A minibinder for a viral glutaredoxin domain

A surface that mixes hydrocarbon with polar groups asks a partner to cover the first without stranding the second away from water. This site, on a glutaredoxin domain-containing protein from unclassified viruses, spreads both across helices, a strand and loops. All structures and binding changes described here are computed predictions, not observations.

Target sequence: MNQKIITDFVNAHPVVLFSASYCPWCKRAKDLLNARGIEYVVVELDHPSNNPIKPVLAEMTGRKTIPNIYIDGTNIGGFDDLERHFK

Starting minibinder, 82 residues: SEEEEEEEEEKAEMFEILFYAPLEAAAKRNKTRRSRRRALRRIERIYRRLMRDNGLSERTIRRVLRRGRRKYRALVRKYARQ

Computed backbone of the complex, before any changes:
């Protein structure tokens, strides 16, 4: 199952950011993580090779919005949720 | 079977895509040849385990890792210029 692959992936990395390079909210999320010295991995969903990930991620999470953020294997949501997480 | 081969190739494609993310992060973060090599070996170890856990054959795993190493070399060159 492709959902299992994504689940295993987000569990293998403490912070995972599903992002698009053009997205201002995604940039704000990256800036927040960088400012806090937090390591993260990024999957840029606007890259054509990443097209297979989009539908699986949407089905799995119920979210189509970006940024779509995982911390310690748990989907915490978008930028507002990330900001809240560090308060 | 043909269905099983297609499924394995879909999984391999997914892993190639996902594998790129930590390789890029490592190429950005690590500034020496030694640290870059250590990071690559660590990431390869993790992804070899993940691919086995998802039922990929050893032949397919070796192919995905080889392609990842090639991409990593290019990423290292890209970020060495910055």
């Amino acid at each position: 199952m492709n959902q299992k692959i994504i689940t295993d992936f987000v569990n293998a990395h403490p912070v995972v950011l599903f992002s698009a390079s053009y997205c201002p909210w995604c940039k704000r999320a990256k800036d927040l993580l960088n400012a806090r010295g937090i390591e993260y991995v990024v999957v840029e969903l606007d890259h054509p090779s990443n097209n297979p990930i989009k539908p699986v991620l949407a089905e799995m999470t119920g979210r189509k919005t970006i940024p779509n953020i995982y911390i310690d294997g748990t989907n915490i949501g978008g930028f507002d949720d990330l900001e809240r997480h560090f308060k | 079977s043909e269905e099983e081969e297609e499924e394995e190739e879909e999984k391999a494609e997914m892993f190639e895509i996902l594998f790129y993310a930590p390789l890029e992060a490592a190429a950005k973060r690590n500034k020496t040849r030694r640290s870059r090599r250590r990071a690559l070996r660590r990431i390869e170890r993790i992804y070899r385990r993940l691919m086995r856990d998802n039922g990929l054959s050893e032949r397919t795993i070796r192919r995905v890792l080889r392609r990842g190493r090639r991409k990593y070399r290019a990423l290292v060159r890209k970020y060495a210029r910055q």

Initially, the binder's first helix lays M14, I17 and L18 over a patch including target I5, F9 and I53. Its second helix hydrogen-bonds to target H13 and D8. Each design modifies the incumbent, the best binder so far.

With N to Y at position 30 and I to L at position 43, the target is predicted to find the binder a tighter partner. Neither old residue makes steady contact, while the new Y30 grazes target E39 and L43 grazes target H13. Such light contacts hardly explain the gain. Both replacements are kept.

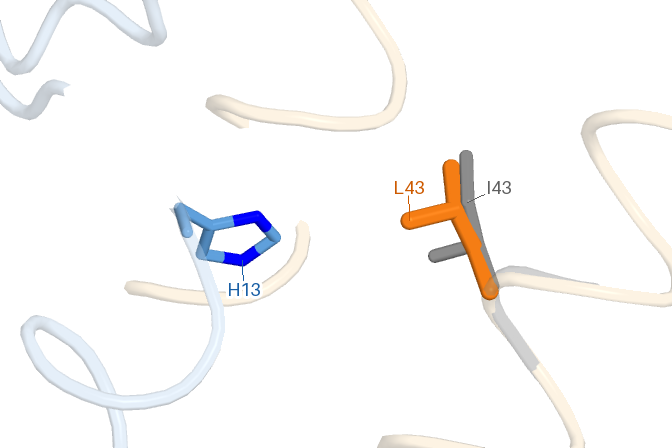
I to L at position 43 near target H13, with the old side chain gray, the new orange and target residues blue. Throughout, dashed lines are the polar contacts of just the one model drawn; the description keeps to bonds found in a majority of the models.

Carrying I to W at position 17 and L to R at position 50, the binder falls far below the incumbent in modelled binding. Tryptophan trades target N50 and I53 for H47 and P48, and arginine gives up leucine's packing against target D8. Either loss could be responsible.

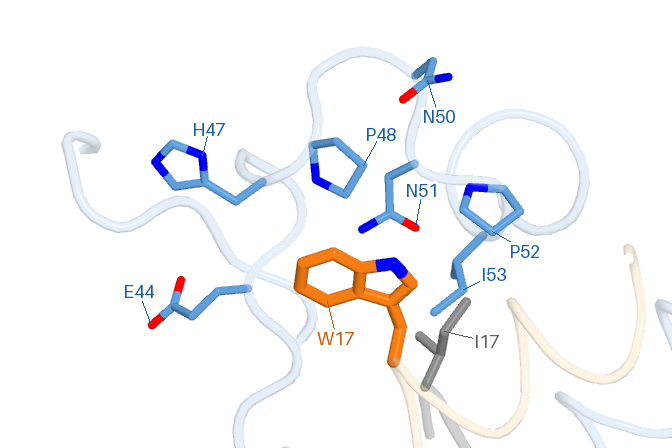
I to W at position 17, with target H47, P48, N50, P52 and I53.

The design with L to Y at position 18 is predicted to bind less tightly than the incumbent. Tyrosine retains target F9 and I53 and adds I5 and I6, but binder M14 and I17 lose some contact. The larger, hydroxyl-bearing ring may crowd this nonpolar patch.

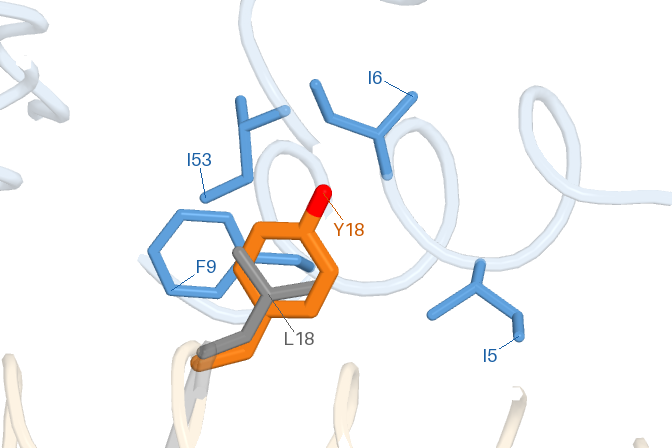
L to Y at position 18, among target I5, I6, F9 and I53.

L to H at position 50 is expected to weaken the complex. Histidine rests against target D8 as leucine does, but binder N54, one turn along the second helix, loses its hydrogen bond to that aspartate. The polar ring may disturb their pairing.

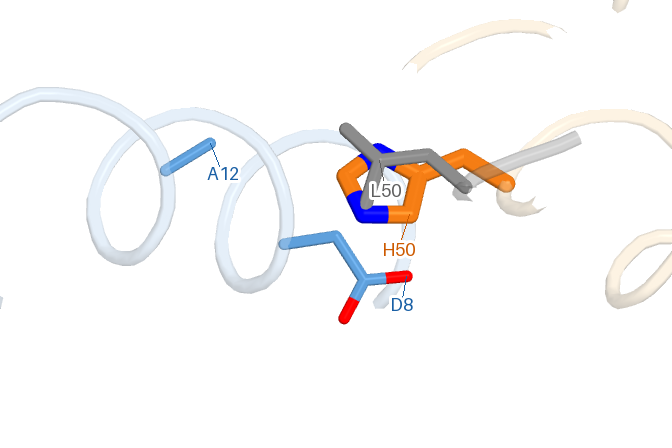
L to H at position 50, beside target D8 and A12.

If R to F at position 29 is introduced, predicted affinity stays about the same. The salt bridge to target E39 disappears, but the ring still lies against that glutamate, and binder Y30 gains a hydrogen bond to it, perhaps in compensation. The incumbent stands.

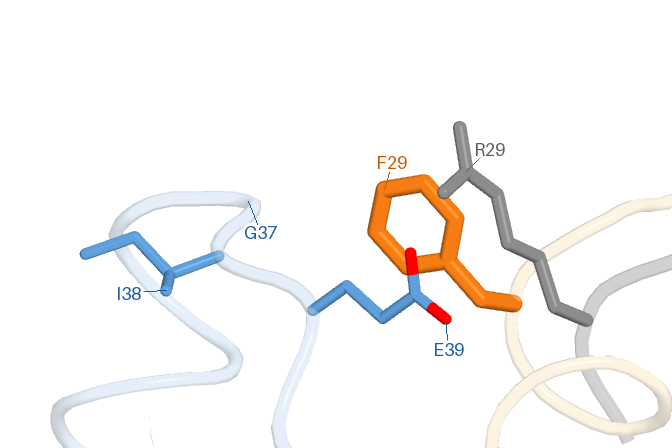
R to F at position 29, with target G37, I38 and E39.

A binder carrying E to D at position 13 roughly matches the incumbent in computed binding and is not adopted. Neither acid steadily reaches the target from the first helix, so shortening the chain probably matters little.

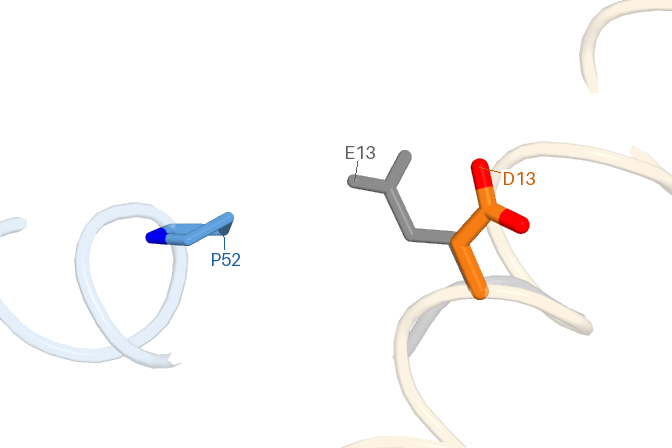
E to D at position 13, near target P52.

The design with P to A at position 22 is predicted to bind more tightly and becomes the incumbent. Alanine only brushes target H13 and V41, where proline rests, but binder A25 now meets V41. Proline lacks the amide hydrogen a helix uses, so its removal may let the first helix settle better.

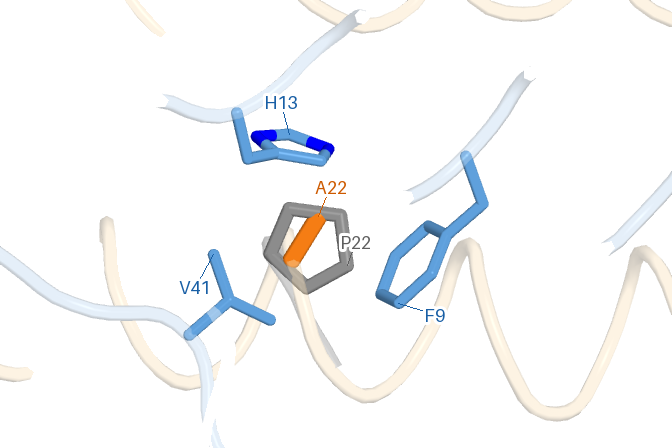
P to A at position 22, with target F9, H13 and V41.

Together, L to I at position 50 and K to R at position 78 are expected to leave binding essentially unchanged. Isoleucine preserves the aliphatic contact with target D8, while position 78, on the third helix, has no steady partner either way. Neither is retained.

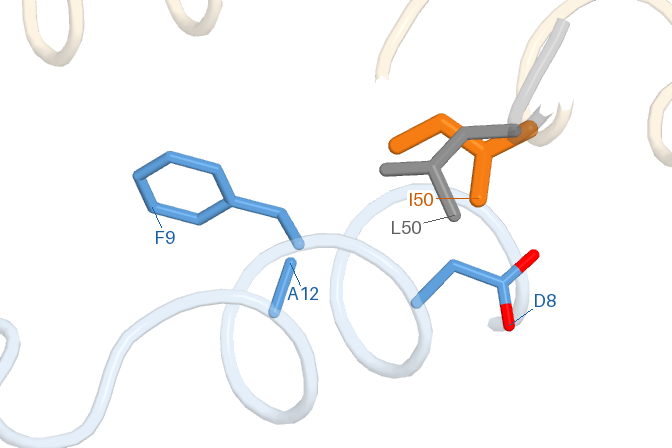
L to I at position 50, with target D8, F9 and A12.

With L to V at position 18 and A to W at position 21, the binder is modelled as a looser partner. Valine keeps target F9 but exchanges I53 for I5. Tryptophan spreads beyond target V43 to I6, F9 and I53 and hydrogen-bonds to N50. This wider coverage may not repay the shortened leucine and the contacts lost by binder M14 and I17.

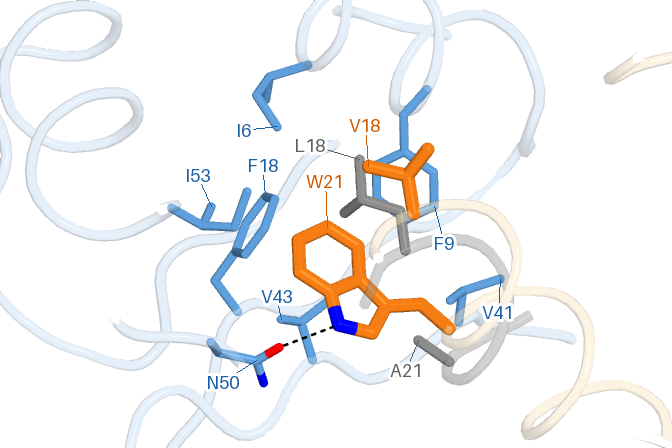
A to W at position 21 and L to V at position 18, with target F9, V43, N50 and I53.

Carrying M to Q at position 14 and R to F at position 29, the binder outperforms the incumbent in predicted binding. Glutamine gives up methionine's packing on target I6, P52 and I53, but meets M1 and hydrogen-bonds to the N2 backbone. Phenylalanine covers target G37, I38 and E39, while binder R42 takes over the salt bridge and Y30 adds a hydrogen bond to that glutamate. The earlier neutral result for F29 hints that glutamine matters, though the background differs. Both replacements go forward.

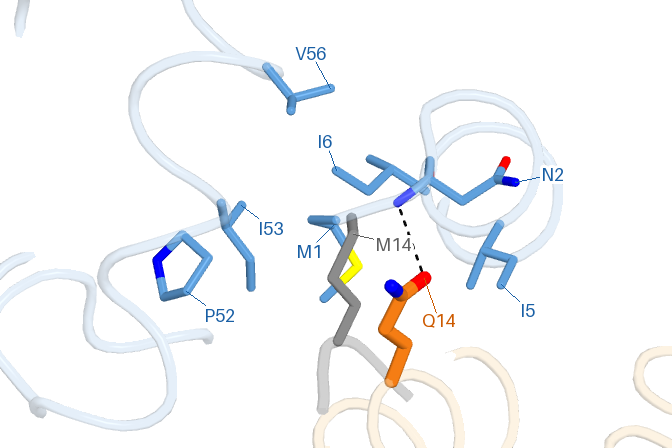
M to Q at position 14, with target M1, N2, I5 and I53.

The design with F to K at position 29 and L to H at position 43 is predicted to bind far less tightly. Lysine keeps target E39 but leaves G37 and I38, and histidine, like leucine, only skims target H13. Since arginine is tolerated at position 29 earlier, positive charge alone is an unlikely cause, and the histidine may contribute.

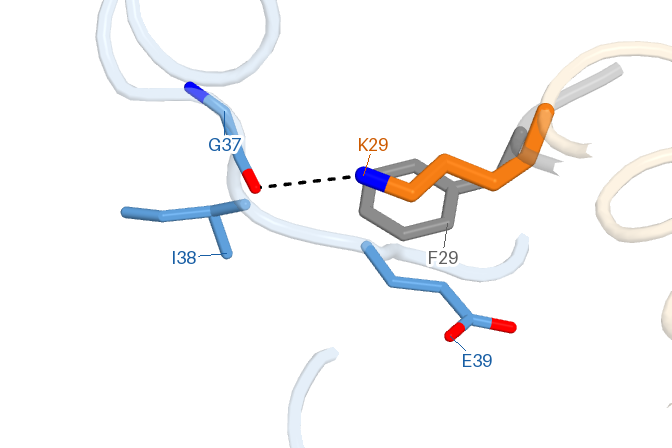
F to K at position 29, beside target G37, I38 and E39.

Q to E at position 14 with Y to N at position 30 is expected to leave the complex about as strong. Glutamate hydrogen-bonds to the backbone of target M1 as well as N2. Asparagine loses tyrosine's hold on target E39, and binder R42 loses its salt bridge. These effects may cancel, and the incumbent stays.

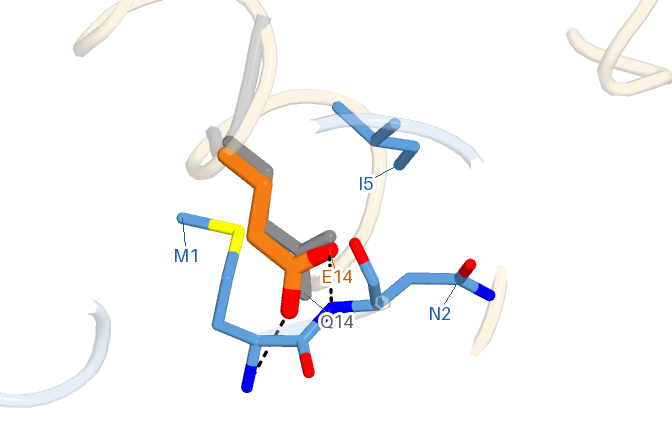
Q to E at position 14, with target M1, N2 and I5.

If Y to Q at position 47 is introduced, the target is predicted to find the binder a looser partner. Tyrosine both lies against target H13 and hydrogen-bonds to it, whereas glutamine makes no lasting contact. Polarity without the ring's reach and surface seems insufficient.

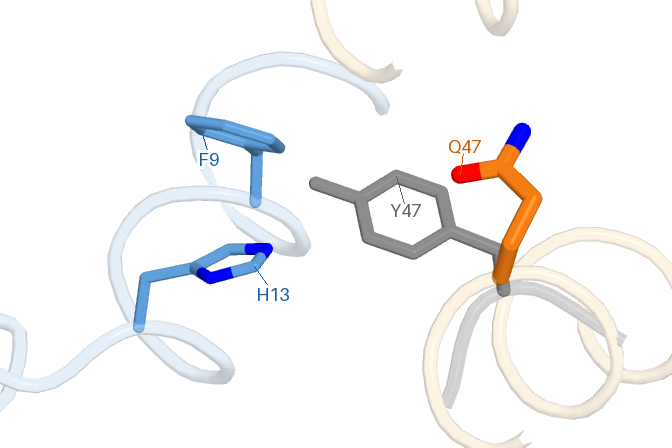
Y to Q at position 47, near target F9 and H13.

A binder carrying A to F at position 25 and Y to V at position 47 greatly underperforms the incumbent in modelled binding. Phenylalanine leaves alanine's seat on target V41 for K30, Y40, V42 and E44, and valine loses the bond to target H13. The binder shifts on the target, possibly from added bulk combined with a lost anchor.

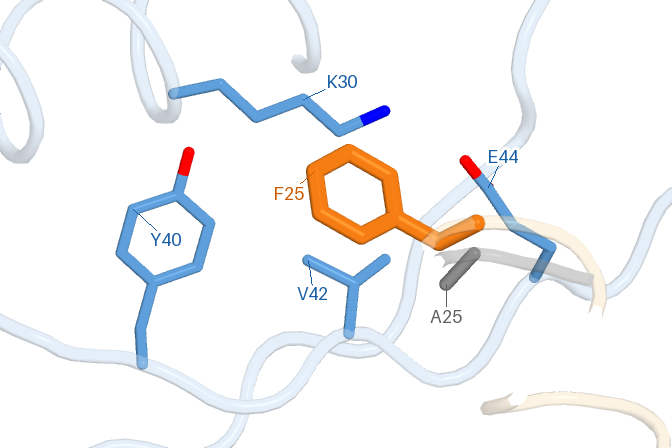
A to F at position 25, with the old binder laid onto the new pose, beside target K30, Y40, V42 and E44.

The design with Q to Y at position 14 and F to Q at position 19 is predicted to bind less tightly. Tyrosine bonds to the backbone of target P52 instead of N2 and leaves M1, perhaps a poor exchange. Position 19 has no steady target contact in either form, but could affect the binder's own fold.

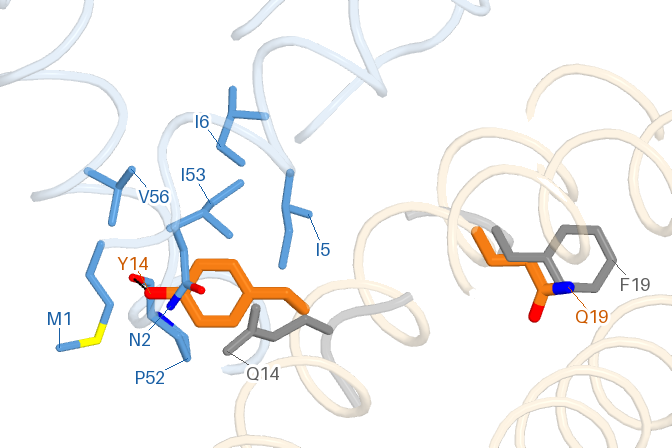
Q to Y at position 14 and F to Q at position 19, with target M1, N2 and P52.

A to I at position 21 with K to Q at position 71 is expected to make little difference to binding. Isoleucine turns a glancing contact into packing on target V43, with no evident reward, and position 71 remains off the interface. Neither is kept.

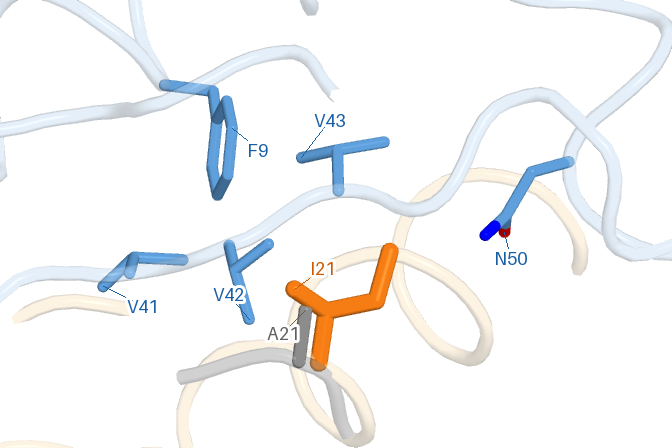
A to I at position 21, with target V41, V42 and V43.

With A to Y at position 25 and Y to T at position 30, the binder is modelled as a far looser partner. The new tyrosine meets target Y40 and V42 instead of V41, threonine loses the bond to target E39, and binder F29 leaves the target loop. A large ring here may prop the helix away.

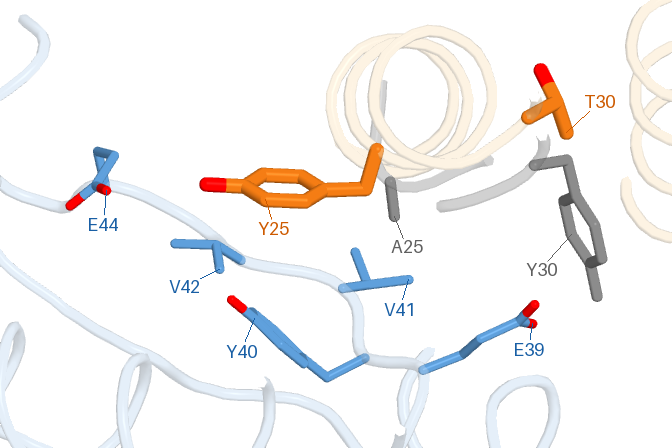
A to Y at position 25 and Y to T at position 30, with target E39, Y40, V41 and V42.

The best design overall carries Q14, A22, F29, Y30 and L43. It is predicted to bind far better than the start, with a confidently modelled interface.

Final sequence: SEEEEEEEEEKAEQFEILFYAALEAAAKFYKTRRSRRRALRRLERIYRRLMRDNGLSERTIRRVLRRGRRKYRALVRKYARQ

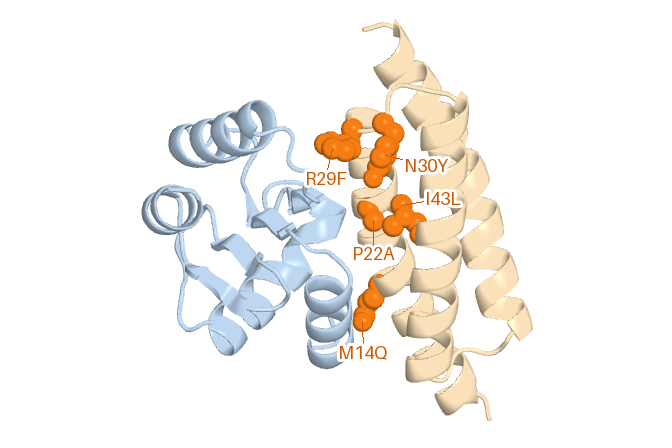
The final complex, with the target pale blue, the binder pale orange and side chains that differ from the start as orange spheres.

The predictions favor a nonpolar center of modest side chains, with binder F15 on target I5, L18 on target F9 and A25 on target V41, and alanine over proline at position 22. Around it, they favor glutamine, or possibly glutamate, at position 14 to bond to the target's N-terminal backbone, and tyrosine at 47 for target H13. An aliphatic residue at 50 and asparagine at 54 suit target D8. Binder F29, Y30 and R42 engage target E39, although other arrangements there fare similarly.

They disfavor tyrosine at binder position 18, glutamine at 47 and histidine at 50. Large aromatics at 14, 17, 21 and especially 25, and the K29 and H43 pair, also accompany weaker predicted binding, though none is tested alone. On this surface, touching more of the target is no assurance of a better predicted fit.